An antibody Fv against a Saprospirales endonuclease domain-containing protein

We start with an antibody Fv, a VH chain paired with a VL chain, set against an endonuclease domain-containing protein from Saprospirales. Every structure here is computed, and every verdict on binding comes from a prediction about the interface rather than a measurement.

The target, possibly one domain of the full protein: MSYKTVLELARWMRTNPTPAEQIFWSKVRNKKFYGLKFYRQYIIEHSNILGSKSFFISDFYCHQGKTIIEIDGDIHHYQMEYDQLREERLIEMEYNILRFENDLVLNNWNAVESELKRKLLL

The starting design: VH: QVHLQQSGAELMKPGASVKISCKATGYKLKEAIVEWVKQRPGHGLEWLGEIIPLFGITHYNEKFKGKATFTTDTSSNTAYMQLSSLTSEDSAVYYCSRRLLKGEETYWGQGTSVTVSS VL: DIVMTQATPSIPVTPGESVSISCRSNKSLLSLFGINYLYWFLQRPGQSPRLLIFRASKRASGVPDRFSGSGSGTAFTLRISRVEAADVGIYFCLQKFQSPKTFGAGTKLELK

Predicted starting complex, target first:
Amino acid sequence: MSYKTVLELARWMRTNPTPAEQIFWSKVRNKKFYGLKFYRQYIIEHSNILGSKSFFISDFYCHQGKTIIEIDGDIHHYQMEYDQLREERLIEMEYNILRFENDLVLNNWNAVESELKRKLLL
Amino acid sequence: QVHLQQSGAELMKPGASVKISCKATGYKLKEAIVEWVKQRPGHGLEWLGEIIPLFGITHYNEKFKGKATFTTDTSSNTAYMQLSSLTSEDSAVYYCSRRLLKGEETYWGQGTSVTVSS
Amino acid sequence: DIVMTQATPSIPVTPGESVSISCRSNKSLLSLFGINYLYWFLQRPGQSPRLLIFRASKRASGVPDRFSGSGSGTAFTLRISRVEAADVGIYFCLQKFQSPKTFGAGTKLELK
């Protein structure tokens, strides 16, 4: 998939958030979470095989701790119901990955906040 | 609400081709992934593959590559599957199903029976 | 291809009973990020399949809480507490870990 197509997909995802993504963003946008900058639908090039580039679009990303944040992980991958290589590449690139369930974000933000603080602020 | 209406039953001769339609209402086809599934008595369910209408990307089960061809017409909000070179092994009920690019919701059409006779 | 095995083809039940349906894969369905790519569907007589459980343990929208999924890696279980007459049909597991996606052969739940 071309980078242009990946950009278009990321833009579509930003304009079509799930309810849980809306809540998460409302809590962390504009550096509201302890001054940390969060990005929505952040694009990571994880491989380049013979000039063929592959990309991952995270739900959220924070540069602190090189941290990918997934809300109910992998549900928005348009072709990648099966993409173990992507996961291996992200681990090799030393990304940290936090995963939250939709229900936790929707119903218990204090638990999400505690986990974010523990992982991002030590 | 969300509905997938498939075309009616088909009686076909060996060697012919058939095209099954799957019309979506209650959502835009380009916001979804359309999957196709074959069901024969005694053989259970077989995943034929999927199409992502927004980008025109297809993934075929290798077993059915060359047998099945997926297309979409976003102006009529309809997905199609064509089966070529029909044999008795192609006699089955075929389902379209829809899942979102984002989310866990899955909806299925009512099924289309294809019968290939001698 | 990943082979999905549902060892029990049919389970007779009485309404009000609890029942468990097993599914095993010949390859782990657990991703490096801790997700099990295992899904459960119900096909009632004369109807299309309906998603019940996604990623081994999550109930789909509108699915009663008497349905629960458990297991990890290669062994998975669907539990139905307080079975109702409307729960009769064939239950399939599906893996989405590796292409092609593959189904188990199904376990039929039927009234005694």

Residues are numbered sequentially along each chain, not by an antibody scheme. VH covers the target's first helix, with F55 against T5 and L9, and both E31 and L101 against W12. Nearby, VH K102 pairs with the target's E21. VL lays L32 and F33 on the target helix carrying E87 and I91, while VL Y37, R55 and K58 meet the target's acidic D74, D72 and E101, respectively. Each mutant is compared with the baseline, the best design so far.

The first mutant changes VH I to P at position 33 and I to F at position 57. These isoleucines only brush the target's H77 and M1, respectively. The result is a large predicted loss, with no reliable placement of the Fv. Such light contacts hardly explain it, though proline may distort CDR-H1.

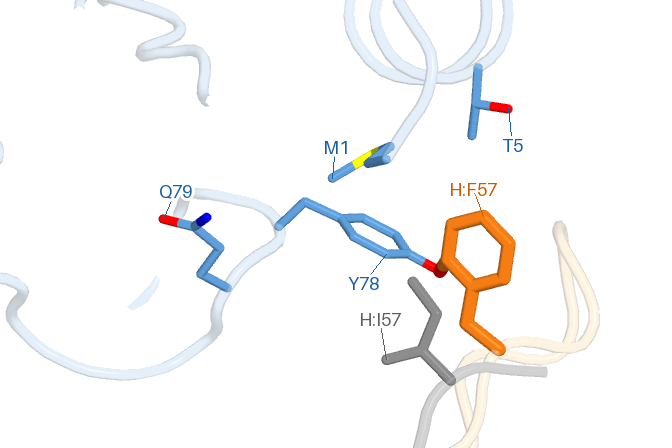
VH I to F at position 57 near target M1, T5 and Y78, with the old side chain gray, the new one orange and the target's residues blue. These views use one predicted model apiece and draw its polar contacts as dashes; a bond that most other predictions lack is treated as absent in the text.

Next, VL takes F to N at position 33 and I to F at position 35. F33 lies against the target's E87, L90, I91, I97 and R99, and I35 also touches that arginine. The pair is predicted to be harmful, and leaves the binding position uncertain. A small polar amide is probably a poor cover for this largely hydrophobic patch, though the added bulk at 35 may contribute.

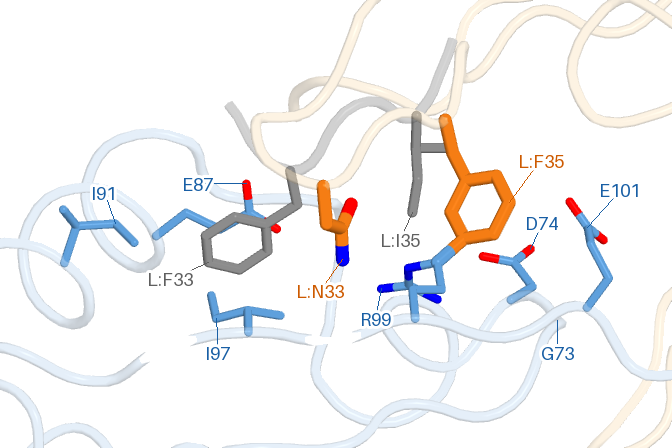
VL F to N at position 33 and I to F at position 35, with target E87, I91, I97 and R99.

In VH, we try E to Q at position 50 and K to N at position 102. E50 has no consistent partner, while K102 rests against the target's T18 and forms a salt bridge with E21. A large predicted loss follows, without a trustworthy model of the complex. Asparagine is short and neutral, so losing the salt bridge is a plausible cause.

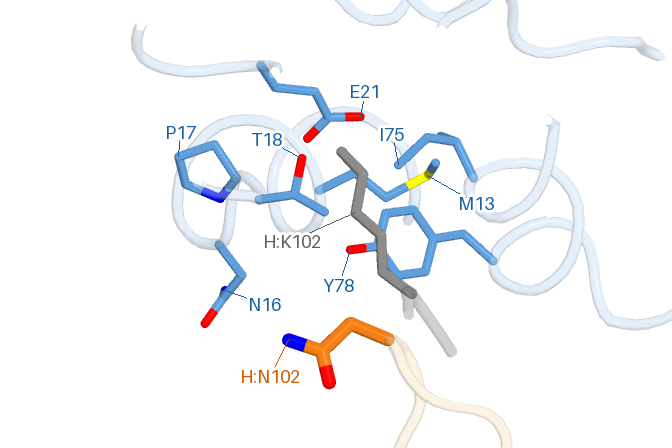
VH K to N at position 102, with target N16, T18 and E21.

Now VH I to V at position 33 joins VL F to H at position 33. The isoleucine grazes the target's H77, and the phenylalanine covers the patch around I91 and I97. This mutant is predicted to be harmful, and its placement is unresolved. Histidine keeps a ring, but a smaller, more polar one that may suit those aliphatic neighbors less well.

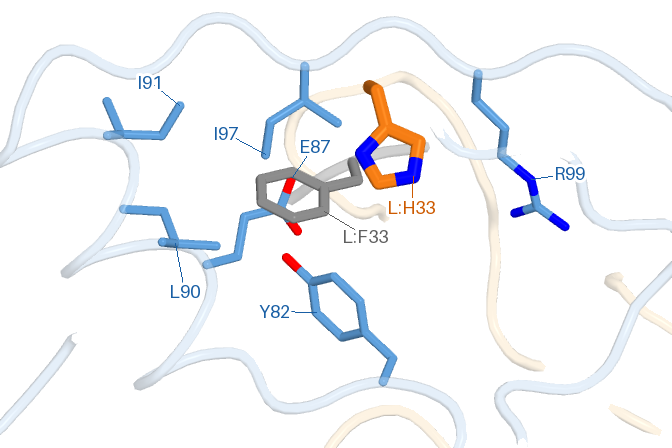
VL F to H at position 33, with target L90, I91, I97 and R99.

VH K to N at position 102 returns, alongside VL F to Y at position 97. The lysine pairs with the target's E21, and the phenylalanine leans on Y82. Together they are predicted to be very harmful, and no dependable arrangement emerges. Both mutants with this asparagine fall sharply, which casts suspicion on it without isolating it.

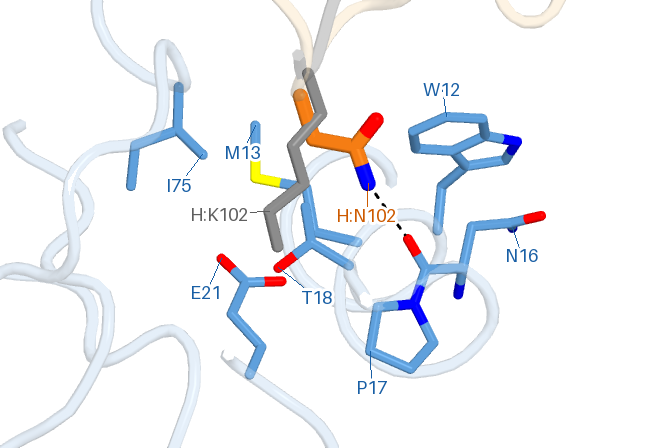
VH K to N at position 102, with target M13, T18 and E21.

Within VL, we change F to Q at position 33 and K to R at position 96. F33 sits on the hydrophobic patch, whereas K96 just reaches the target's E81 and Y82. The predicted loss is large, and the Fv cannot be placed with confidence. Arginine preserves the charge, so trading a ring for a flexible amide seems the likelier cause.

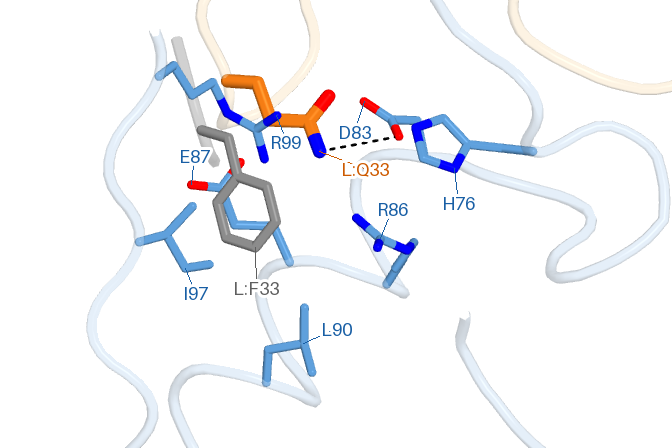
VL F to Q at position 33, with target E87, L90, I97 and R99.

Turning to CDR-L2, we make VL R to T at position 55 and K to H at position 58. R55 forms a salt bridge with the target's D72 and hydrogen bonds to the backbone of D72 and G73, while K58 pairs with E101. This brings a large predicted loss and no settled complex. Threonine and a mostly neutral histidine presumably leave these acids without positive partners.

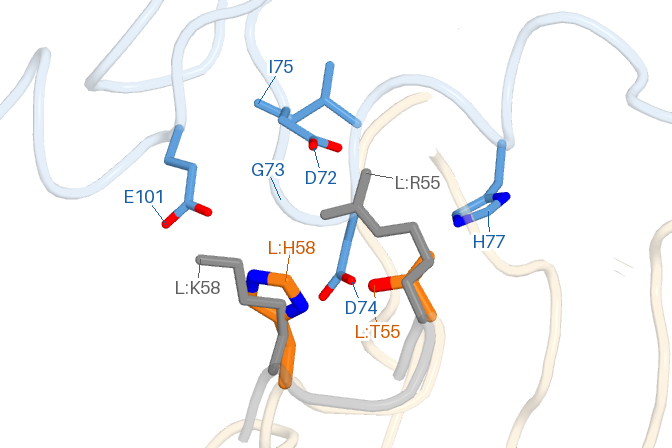
VL R to T at position 55 and K to H at position 58, with target D72, G73 and E101.

Another mutant combines VH K to Y at position 102 with VL R to S at position 55, the partners of the target's E21 and D72. It is predicted to be harmful, with its position on the target in doubt. Both new side chains can form hydrogen bonds, but neither can form a salt bridge, which may be what these sites favor.

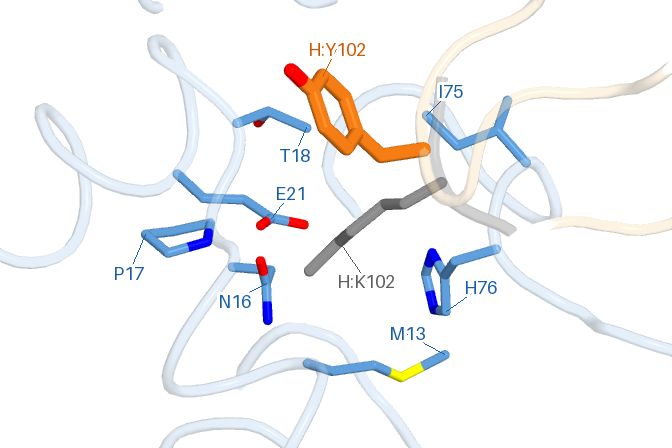
VH K to Y at position 102, laid onto the earlier design's pose, with target N16, T18 and E21.

Then come VH I to R at position 33, at the edge of the target's H77, and VL F to L at position 33, on the patch around I91. The outcome is a predicted loss, again without a credible placement. Leucine is hydrophobic, so the patch may need the ring's size and shape as well, although the new VH arginine could equally be responsible.

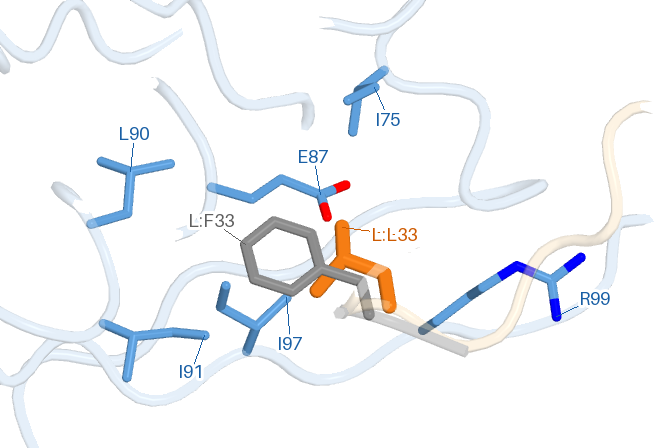
VL F to L at position 33, with target L90, I91 and I97.

We now change VH R to Y at position 99 and VL S to H at position 31. The old residues make only glancing contact, with the target's H77 and E87 respectively. The combination is predicted to be harmful and yields no reliable complex. The original contacts offer little explanation.

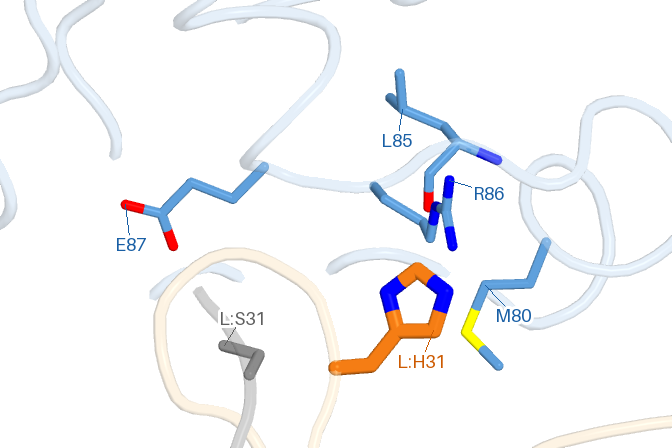
VL S to H at position 31, with target R86 and E87.

In CDR-L1, VL takes L to I at position 32 and I to V at position 35. L32 touches the target's E87, E88 and I91, with a backbone hydrogen bond to E87, and I35 rests on the target's R99. These substitutions are predicted to be helpful, and both enter the baseline. VL I32 keeps the hydrogen bond and gives up E88 for L90 and I97, while V35 stays on the arginine. The whole Fv shifts: VH I33, I52 and F55 pick up the target's H77, M80 and W12, respectively. VH E31 leaves W12, F55 leaves T5, and K102 no longer nestles against E21. Branching closer to the backbone at 32 may fit the hydrophobic patch better, but the effects cannot be separated.

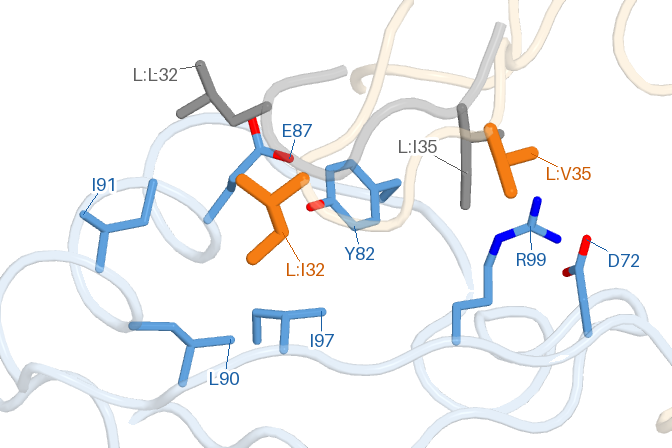
VL L to I at position 32 and I to V at position 35, with target E87, L90, I91, I97 and R99.

On this baseline we make VH K to R at position 102 and VL F to R at position 97. K102 here touches the target's W12, M13 and T18, hydrogen bonds to the backbone of M13 and N16, and retains its E21 salt bridge. F97 lies against the target's Y82 and Q84. We get a predicted gain, and both arginines are carried forward. VH R102 preserves the lysine's interactions except the M13 hydrogen bond, while VL R97 trades its packing for a salt bridge with the target's E87. A few contacts with H77, M80 and Y82 disappear elsewhere. The likely benefit is adding a positive partner for an acidic helix while keeping the one at E21.

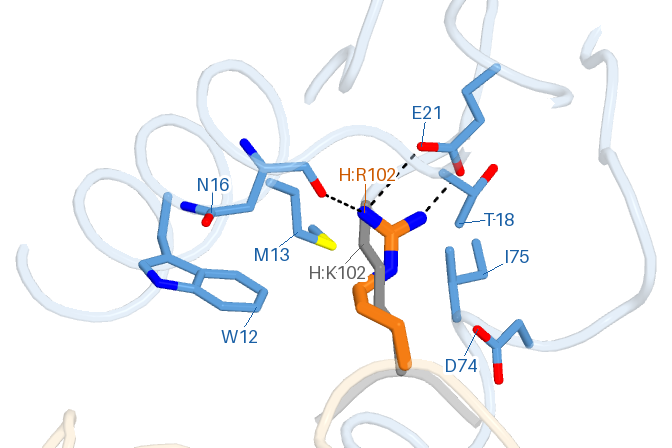
VH K to R at position 102, with target W12, M13, N16, T18 and E21.

The next mutant carries VH I to P at position 52 and VL Y to V at position 37. I52 sits against the target's Y78, and Y37 now only skims G73 and H76. The predicted loss is large. Neither replacement holds a lasting contact, the Fv moves, and VH I57 comes away from the target's T5. Proline may reshape CDR-H2, and valine is probably too short to reach the target loop.

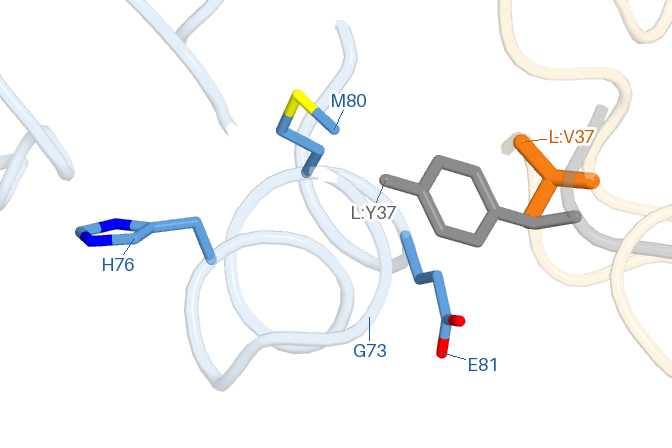
VL Y to V at position 37, with target G73 and H76.

Consider VH L to M at position 101, where leucine rests on the target's W12, with VL S to N at position 31, where serine grazes E87. This mutant is predicted to be helpful and becomes the baseline. Both new residues keep much the same contacts, but VL F33 gains the target's I68, and VL K96 gains H77. Flexible methionine may settle better against the tryptophan ring, though the local contacts do not explain the gain.

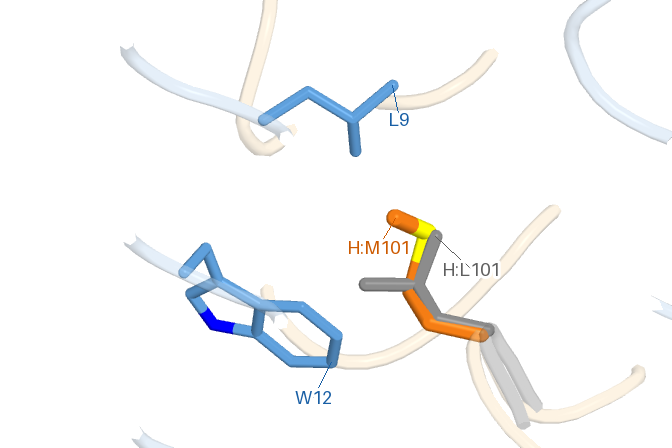
VH L to M at position 101, with target L9 and W12.

We follow with VH E to D at position 31 and VL S to F at position 99. E31 no longer has a regular partner, and S99 lightly touches the target's M80 and E81. The pair is predicted to be harmless but no improvement, so the baseline stands. The aspartate also stays clear of the target, while the phenylalanine lies against M80 and E81. Extra contact at this edge apparently adds little.

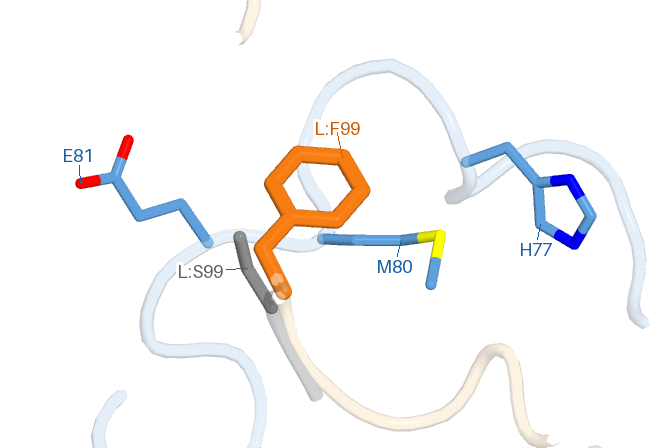
VL S to F at position 99, with target M80 and E81.

Now we change VH R to F at position 102 and VL Y to K at position 39. R102 holds the target's E21 and the N16 backbone while lying along W12, M13 and T18; Y39 brushes D74 and H77. The mutant is predicted to be very harmful, with no convincing placement. Phenylalanine can supply neither the salt bridge nor the hydrogen bond, which fits the losses with other neutral residues here, though the new lysine may share the blame.

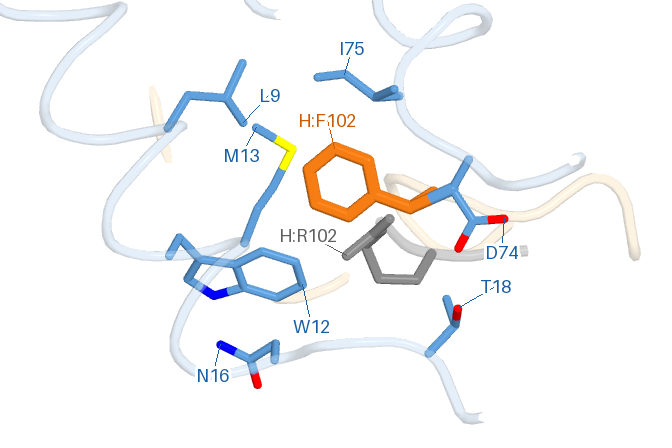
VH R to F at position 102, with target W12, M13, N16 and T18.

VL S to F at position 99 appears again, with VH L to P at position 100. The serine skims the target's M80 and E81, and the leucine has no stable contact. There is no predicted gain or loss to speak of, and the baseline stays. Neither new residue engages the target consistently. VH E104 loses the target's D74, VL I32 loses I97, and VL R97 loses a salt bridge to D83, so these contacts may be dispensable.

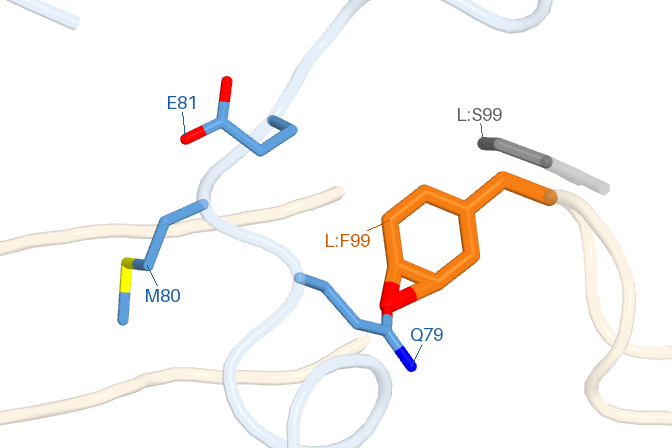
VL S to F at position 99, with target Q79, M80 and E81.

The best design is therefore the baseline with VH M101 and R102 and VL N31, I32, V35 and R97. It represents a large predicted gain over the start, with moderate confidence in the modelled interface.

Its sequence: VH: QVHLQQSGAELMKPGASVKISCKATGYKLKEAIVEWVKQRPGHGLEWLGEIIPLFGITHYNEKFKGKATFTTDTSSNTAYMQLSSLTSEDSAVYYCSRRLMRGEETYWGQGTSVTVSS VL: DIVMTQATPSIPVTPGESVSISCRSNKSLLNIFGVNYLYWFLQRPGQSPRLLIFRASKRASGVPDRFSGSGSGTAFTLRISRVEAADVGIYFCLQKRQSPKTFGAGTKLELK

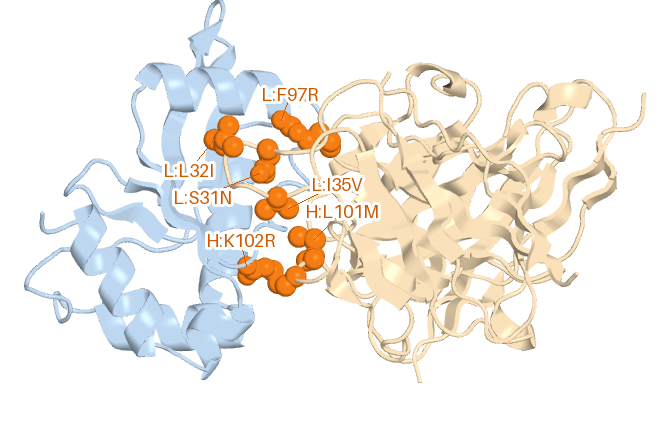
The whole final complex, with the target pale blue, the binder pale orange and side chains that differ from the start as orange spheres.

What does this target want from a binder? Since substitutions always come in pairs, each preference is an inference, but the predictions favor hydrophobic cover at two sites. The target's W12 is surrounded by VH L54, F55 and M101, and nearby, VH I52 meets the target's Y78. At the other site, VL I32 covers the target's L90, I91 and I97, with a small VL V35 against R99. VL F33, now against the target's F56, I68, E70, H76 and I97, is best kept as phenylalanine.

Around these sites, the predictions favor long, positive side chains facing the target's acids: VH R102 for E21, VL R55 for D72, VL K58 for E101, VL R97 for D83 and E87, and VH R99 for D74. They argue against neutral residues at VH 102 and VL 55, smaller or polar replacements for VL F33, and, more tentatively, proline at VH 33 or 52 and shortening VL Y37. Added bulk at VL 99 brings no predicted benefit.